Mutating a minibinder against 2-amino-4-hydroxy-6-hydroxymethyldihydropteridine diphosphokinase

The target was 2-amino-4-hydroxy-6-hydroxymethyldihydropteridine diphosphokinase from Chloroflexota, possibly a single domain of it.

Target sequence: MPGHRRSCARVAAPELEDLLSRVTGFLGFGTNVGDRKKNLAQALTILNDRPDLTVLRTSSIYETEPWGLADQSMFLNMVAEIATFIPSGELLARIKKVEQDMGRKVGPRFGPRIIDIDILLLEDQVVDEPNLNVPHVSLHERAFILVPLAELAPELVHPVFGVTIATLAAKVDGRDGVKPLV

Starting sequence of the 70-residue minibinder: NEELWNILRFITKRLWILLVRLKRRRARVRREIRRGEGSEEESRRLKRMIERVVRMILRLRQMLREIENQ

Folding the sequences together gives this model.
């Protein structure tokens, strides 16, 4: 005789709304050592390999000149849009592990990191913690972030400044030095 | 059991893409409603589809964890 128990569990409306409020985000990538294009592709592959994070799309790759006398290598920069439910703190930890794993050992210590990965935005979240700021604290000041980000999401509104990424990109200093890689 | 893990991972990636598309479609419909042009019924239908996709993603996440712990 079949029972009268309901077999389906409801997801509470506040819990579902919370998950939906943090589905997409943007990561920034930078590299200026070794095979730079391979470094970008490898970082994307490692991140996309896990089932709990999906790379949705990527910007063009941009080349920028380095600053300072000690660093003569040109940077490549790129932005990716991701989908995930991973909370910001755990996402940061995963990103740091990718950076560490891609580093080269030199002698008895880990070698220099060959990839830099930053959390740029996570929907409209604002996180202000000692080791983590979302949106990224320098996002509005860096042409090498804003140019590729504006390619993907020009109409996205910065949750703190209340203006679009396109607006920020149009006014940022150094925009002319960020050129698509041919 | 690596083959099963890969199949479930592939399905999960597809569900993420679907989720984002549904969210964006519903956002467009909600903007149309605010302009007096949209359908509340379509917005509710999209919300139900979104809820089903979220539940599938959460279920697959649990299944993948169970495989990884074996």
């Amino acid at each position: 005789m079949p029972g009268h128990r309901r077999s389906c569990a409801r997801v509470a409306a506040p819990e579902l709304e919370d998950l939906l409020s943090r589905v997409t985000g943007f990561l920034g990538f930078g590299t200026n050592v070794g095979d730079r294009k391979k470094n970008l592709a490898q970082a994307l592959t490692i991140l996309n390999d896990r089932p709990d994070l999906t790379v949705l799309r990527t910007s063009s790759i941009y080349e920028t000149e380095p600053w300072g006398l000690a660093d003569q290598s040109m940077f490549l920069n790129m932005v990716a849009e991701i989908a995930t439910f991973i909370p910001s703190g755990e996402l940061l930890a995963r990103i740091k592990k990718v950076e560490q794993d891609m580093g080269r050992k030199v002698g008895p210590r880990f070698g220099p990191r060959i990839i830099d990965i930053d959390i740029l935005l996570l929907e409209d979240q604002v996180v202000d913690e000692p080791n983590l700021n979302v949106p990224h604290v320098s996002l509005h000041e860096r042409a090498f972030i804003l140019v590729p980000l504006a390619e993907l999401a020009p109409e996205l509104v910065h949750p703190v400044f209340g203006v679009t990424i396109a607006t920020l990109a149009a006014k940022v200093d150094g925009r002319d030095g960020v050129k698509p890689l041919v | 059991n690596e083959e099963l893990w890969n199949i479930l991972r592939f399905i999960t990636k597809r569900l993420w893409i679907l989720l984002v598309r549904l969210k964006r479609r519903r956002a467009r419909v909600r903007r149309e409603i605010r302009r007096g042009e949209g359908s509340e019924e379509e917005s509710r239908r999209l919300k139900r589809m979104i809820e089903r996709v979220v539940r599938m993603i959460l279920r697959l996440r649990q299944m993948l964890r169970e495989i990884e712990n074996q």

Every structure and outcome described here was computed, and none was confirmed by experiment.

The first candidate carried L58→I and E68→F, both in the binder's second helix. Predicted affinity fell sharply against the starting design. L58 had rested against the target's F85, and E68 had formed a salt bridge with the target's R50. The binder now adopted a different pose, with I58 against the target's L56 and F68 without a lasting partner. Phenylalanine cannot replace a charge pair, and isoleucine branches closer to the backbone than leucine, so either mutation could have disturbed the fit. The starting design remained the running best.

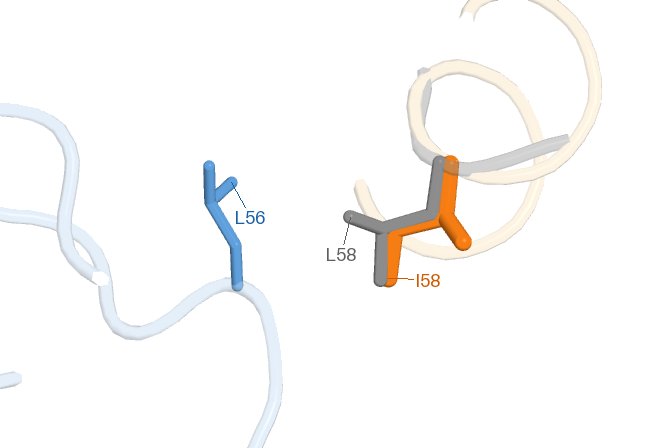
L58→I near the target's L56, with the old binder laid onto the new pose, the old side chain in gray, the new one in orange and the target in blue. In every panel, a dashed line is a polar contact in that particular model; the text follows the consensus of the predictions, so the two can differ.

R9→M and W16→F came next, both in the first helix. This candidate outperformed the starting design in silico. R9 had hydrogen-bonded to the backbone of the target's N48 and D49, whereas M9 lay against the target's R50 and P51. F16 kept the tryptophan's contacts with the target's T54, A83, T84 and F85, but gave up a hydrogen bond to the P51 backbone. The binder's K23 also lost its bond to the backbone of the target's L20. These losses do not explain the gain, though the smaller ring may have fitted its site more comfortably. Both mutations were carried into the new running best.

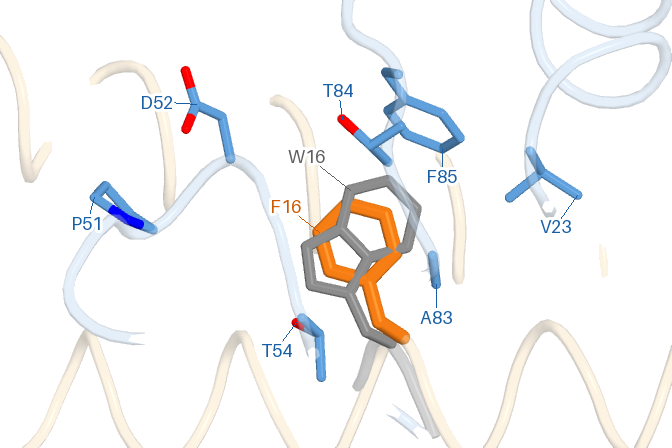
W16→F with the target's V23, P51, D52, T54, A83, T84 and F85.

With K13→T in the first helix and K47→Q in the second, the candidate came out far behind in the prediction. It could not be placed reliably on the target. K13 had hydrogen-bonded to the backbone of the target's N48, R50 and L53, where a helix gives way to a loop. Backbone carbonyls in such places suit a lysine's positive tip, and threonine is probably too short to reach them. K47 had no steady partner, which made the loss of K13 the likelier cause.

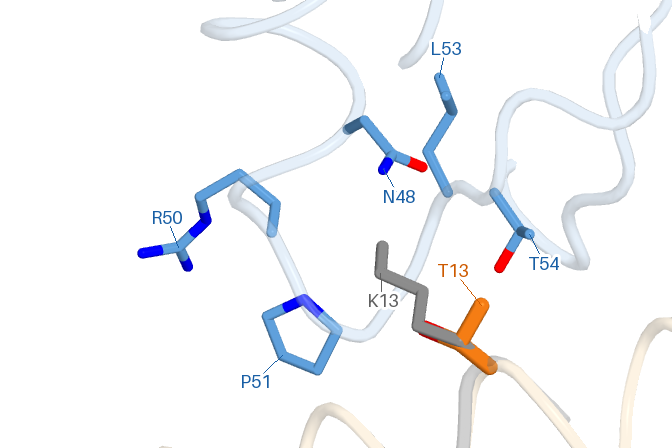
K13→T laid onto the earlier design's pose, with the target's N48, R50, P51, L53 and T54.

The next candidate put two glutamates in the first helix, I7→E and A27→E. Predicted affinity was essentially unchanged. Neither original residue had engaged the target consistently, and E7 did not either. E27 lay near the like charge of the target's E123, while the binder's R55 picked up a contact with the target's R10. Both positions seemed to tolerate an acid, but the running best stayed as it was.

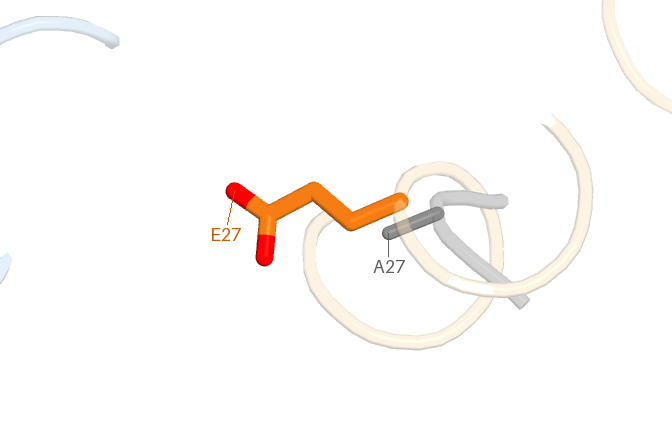
A27→E, with no target residue close enough to be drawn.

W5→I was paired with M9→E, and predicted affinity decreased steeply. W5 had only grazed the target's P51, and the smaller I5 had no regular contact. E9 still touched P51 but lost the methionine's contact with the target's R50. The salt bridge from the binder's E68 to R50 also disappeared, although the binder's K23 regained its backbone hydrogen bond. An acid at position 9 may be unwelcome so near the target's D49, but its effect could not be separated from removing the tryptophan. Neither mutation was kept.

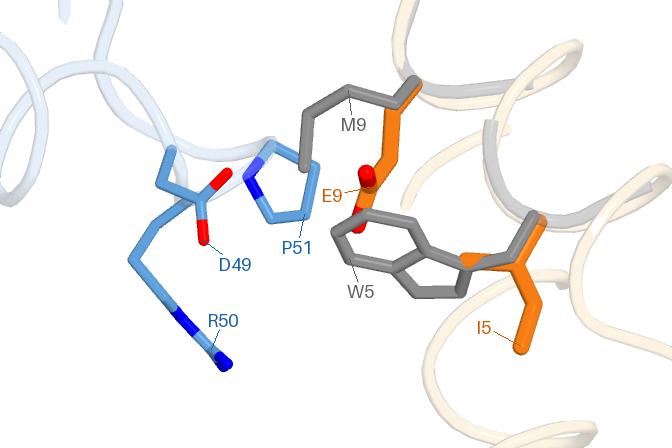
M9→E and W5→I with the target's D49, R50 and P51.

A candidate with K47→L and E51→I in the second helix underperformed the running best in silico. L47, like the lysine before it, found no stable partner, and I51 leaned on the target's L16 just as E51 had. The binder's K23 again recovered its bond to the backbone of the target's L20. The contacts offered no clear reason for the decline. Swapping these charges for hydrophobic groups brought no new partner at either position, and the pair was dropped.

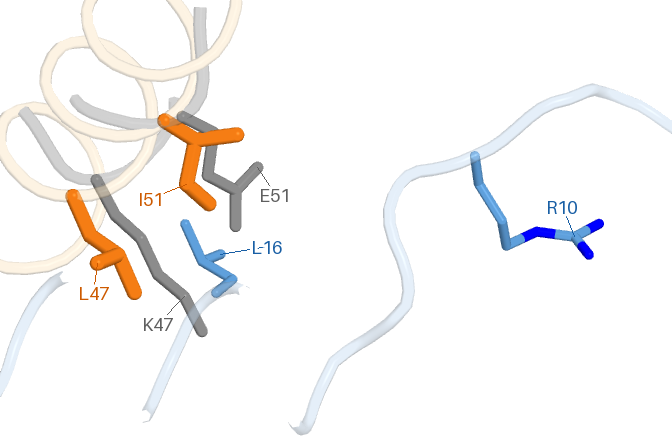
E51→I and K47→L with the target's R10 and L16.

I17→V and K23→P, both in the first helix, followed. Predicted affinity fell by a wide margin. Position 17 changed little, from brushing the target's T54 and L56 to brushing only L56. K23, however, had laid its chain along the target's L20 and V23 and paired its charge with E123, and P23 did none of this. The binder's F16 also lost the target's T84, and the binder's V54 lost F85. Proline lacks the backbone NH that a helix needs, so a distorted helix may explain these more distant losses.

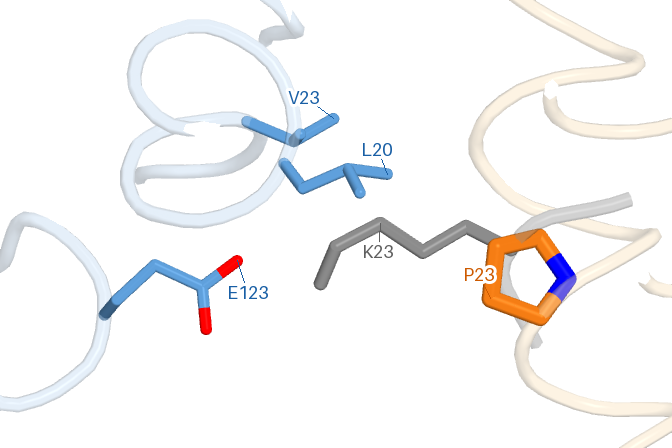
K23→P with the target's L20, V23 and E123.

Another candidate combined I17→P with E68→K and came out far behind the running best in the prediction. No dependable binding pose emerged. I17 had touched the target only lightly, but a proline there would interrupt the helix right beside the binder's F16. Meanwhile, K68 put a positive charge where glutamate had paired with the target's R50. Either change was a plausible cause, and both were discarded.

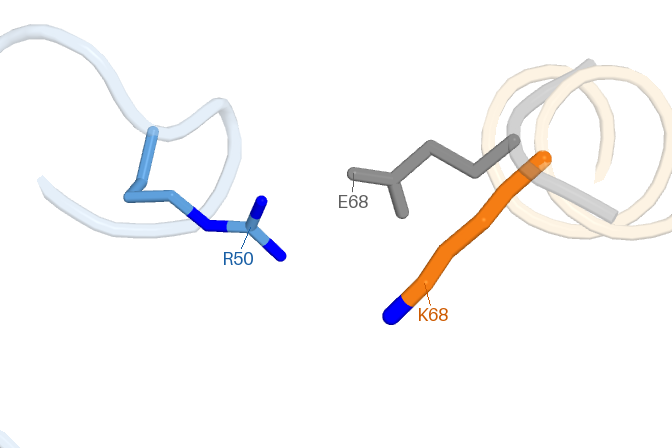
E68→K laid onto the earlier design's pose, with the target's R50.

For K13→S together with R55→V, predicted affinity decreased heavily. The binder's position on the target became uncertain. R55, in the second helix, had no persistent target contact in the running best, so suspicion again rested on position 13. Serine can donate a hydrogen bond, but it has neither the reach nor the charge that lysine brought to the backbone of the target's N48, R50 and L53.

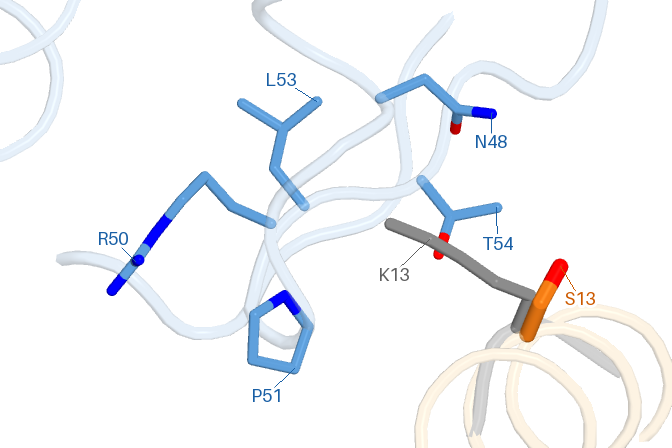
K13→S laid onto the earlier design's pose, with the target's N48, R50, P51, L53 and T54.

The candidate bearing K13→L and F16→S badly underperformed in silico. It too lacked a trustworthy pose. Leucine offers a hydrocarbon chain but no donor for the target backbone that K13 had bonded. Serine, small and polar, would leave the surface around the target's T54, A83, T84 and F85 largely uncovered. With both sites changed at once, the cost of each remained unknown.

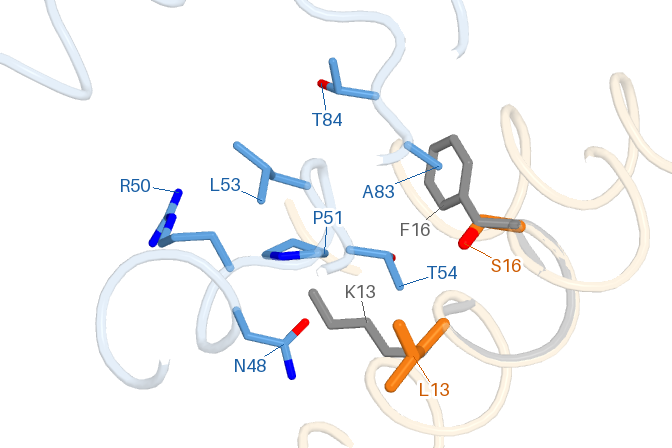
K13→L and F16→S laid onto the earlier design's pose, with the target's N48, R50, P51, L53, T54, A83 and T84.

F16→L and L19→I kept both first-helix positions hydrophobic. Predicted affinity fell a long way. L16 of the binder touched the target's L53 and F85 but lost the ring's contacts with T54, A83 and T84, and I19 met the target's V23 instead of F85. The binder's K13 no longer lay against the target's N48 and T54. There were also shifts nearby, as the binder's I17 settled onto the target's T54 and K23 traded side-chain contact with L20 for a backbone hydrogen bond. Hydrophobicity alone seemed insufficient here, and a flat ring probably covers the site better, though the mutation at 19 may have shared the blame.

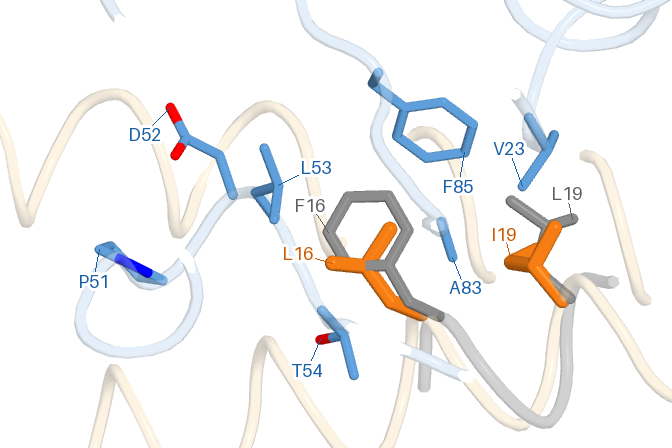
F16→L and L19→I with the target's V23, P51, D52, L53, T54, A83 and F85.

K13→L was then tried with F16→H, and the prediction put this candidate far behind. The binder had no well-defined placement. Histidine keeps a flat ring but is smaller and more polar than phenylalanine, which may suit the target's A83 and F85 less well. Because the lysine's backbone hydrogen bonds were removed too, the result said little about histidine itself.

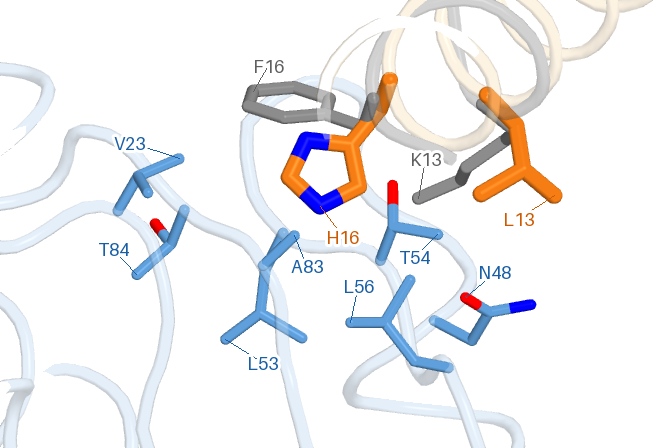
K13→L and F16→H laid onto the earlier design's pose, with the target's V23, N48, L53, T54, L56, A83 and T84.

K13→D, accompanied by I50→F in the second helix, brought a large decrease in predicted affinity. The modelled pose was again unreliable. Aspartate would point a short, negative side chain toward the backbone oxygens that had accepted bonds from lysine. I50 had sat against the target's L20, where a bulkier ring might not fit. Every candidate lacking K13 had fared this way, a consistent pattern even though each carried a second mutation.

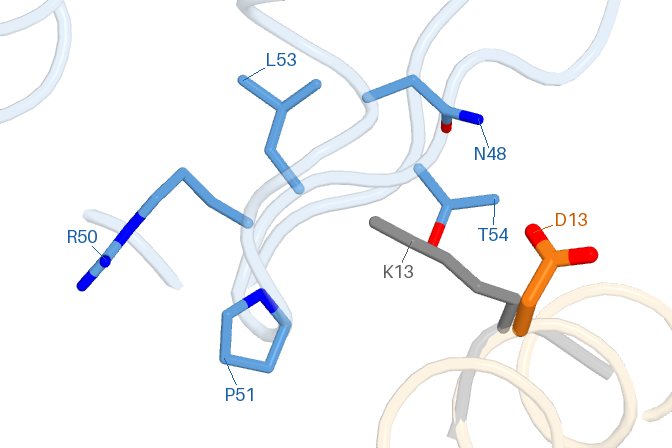
K13→D laid onto the earlier design's pose, with the target's N48, R50, P51, L53 and T54.

M9→R and A27→E were applied together, and predicted affinity rose. The restored arginine hydrogen-bonded to the backbone of the target's N48 and D49, formed a salt bridge with D49 and kept a contact with P51. The binder's W5 settled onto P51, while K13 and F16 both lost touch with the target's T54. E27 had no steady partner and had been part of a neutral pair earlier, so arginine was the more probable source of the gain. That also suggested, without isolating it, that W16→F had driven the earlier improvement. This candidate became the running best, with both mutations retained.

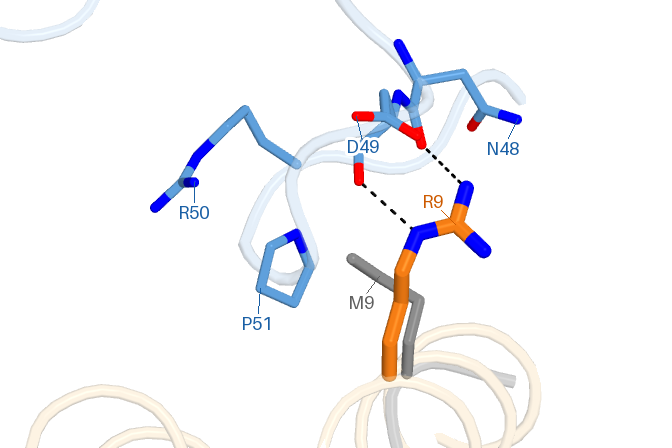
M9→R with the target's N48, D49, R50 and P51.

The candidate with K47→R and R61→L, both in the second helix, outperformed that running best in silico. Where K47 had found no lasting partner, R47 lay against the target's L16 and formed a salt bridge with E17, perhaps helped by arginine's longer reach. R61 had only skimmed the target's F85, whereas L61 rested on the target's P51 and D52, a nonpolar side chain being a natural match for the proline ring. Each mutation added contacts, so neither could be credited alone. Both were kept.

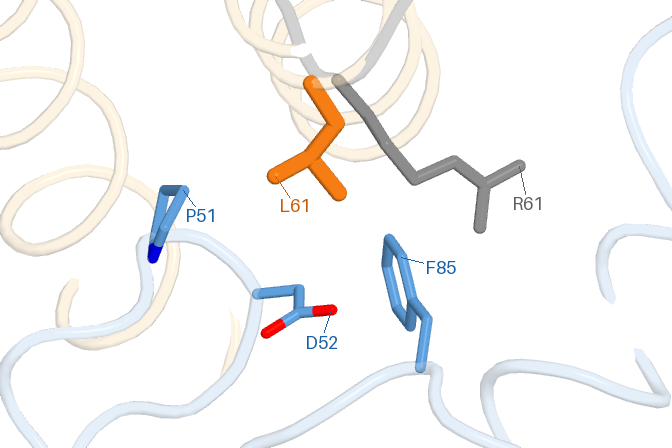
R61→L with the target's P51, D52 and F85.

That candidate was the best overall. It differed from the start by W16→F, A27→E, K47→R and R61→L, had a confidently modelled interface and came out far ahead of the starting design in the prediction.

Final sequence: NEELWNILRFITKRLFILLVRLKRRRERVRREIRRGEGSEEESRRLRRMIERVVRMILRLLQMLREIENQ

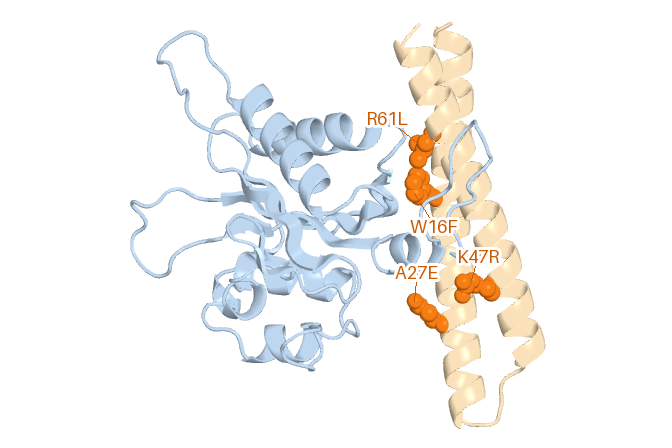
The final complex, with the target in pale blue, the binder in pale orange and the side chains that differ from the start as orange spheres.

The predictions favored a binder that offers long, positive hydrogen-bond donors to the target's backbone from N48 to L53. The binder's K13 had the most consistent support, with R9 beside it also pairing with the target's D49. They favored phenylalanine at binder position 16, against the target's A83, T84 and F85. The binder's L19, V54, I57 and L58 gathered around F85, while W5, L61 and L64 covered the target's P51. The binder's V20 met the target's T24 and L56, and I50 met L20. Salt bridges completed the modelled interface, running from the binder's K23, R24, R47 and E68 to the target's E123, E81, E17 and R50, respectively.

Since all mutations came in pairs, the cautions are inferences. The predictions disfavored short, nonpolar or acidic residues at binder position 13, a small or aliphatic residue at 16, an acid at 9, prolines in the first helix and loss of the acid at 68. They also gave no reward for hydrophobic replacements at 47 and 51, whereas glutamate appeared to be tolerated at 7 and 27.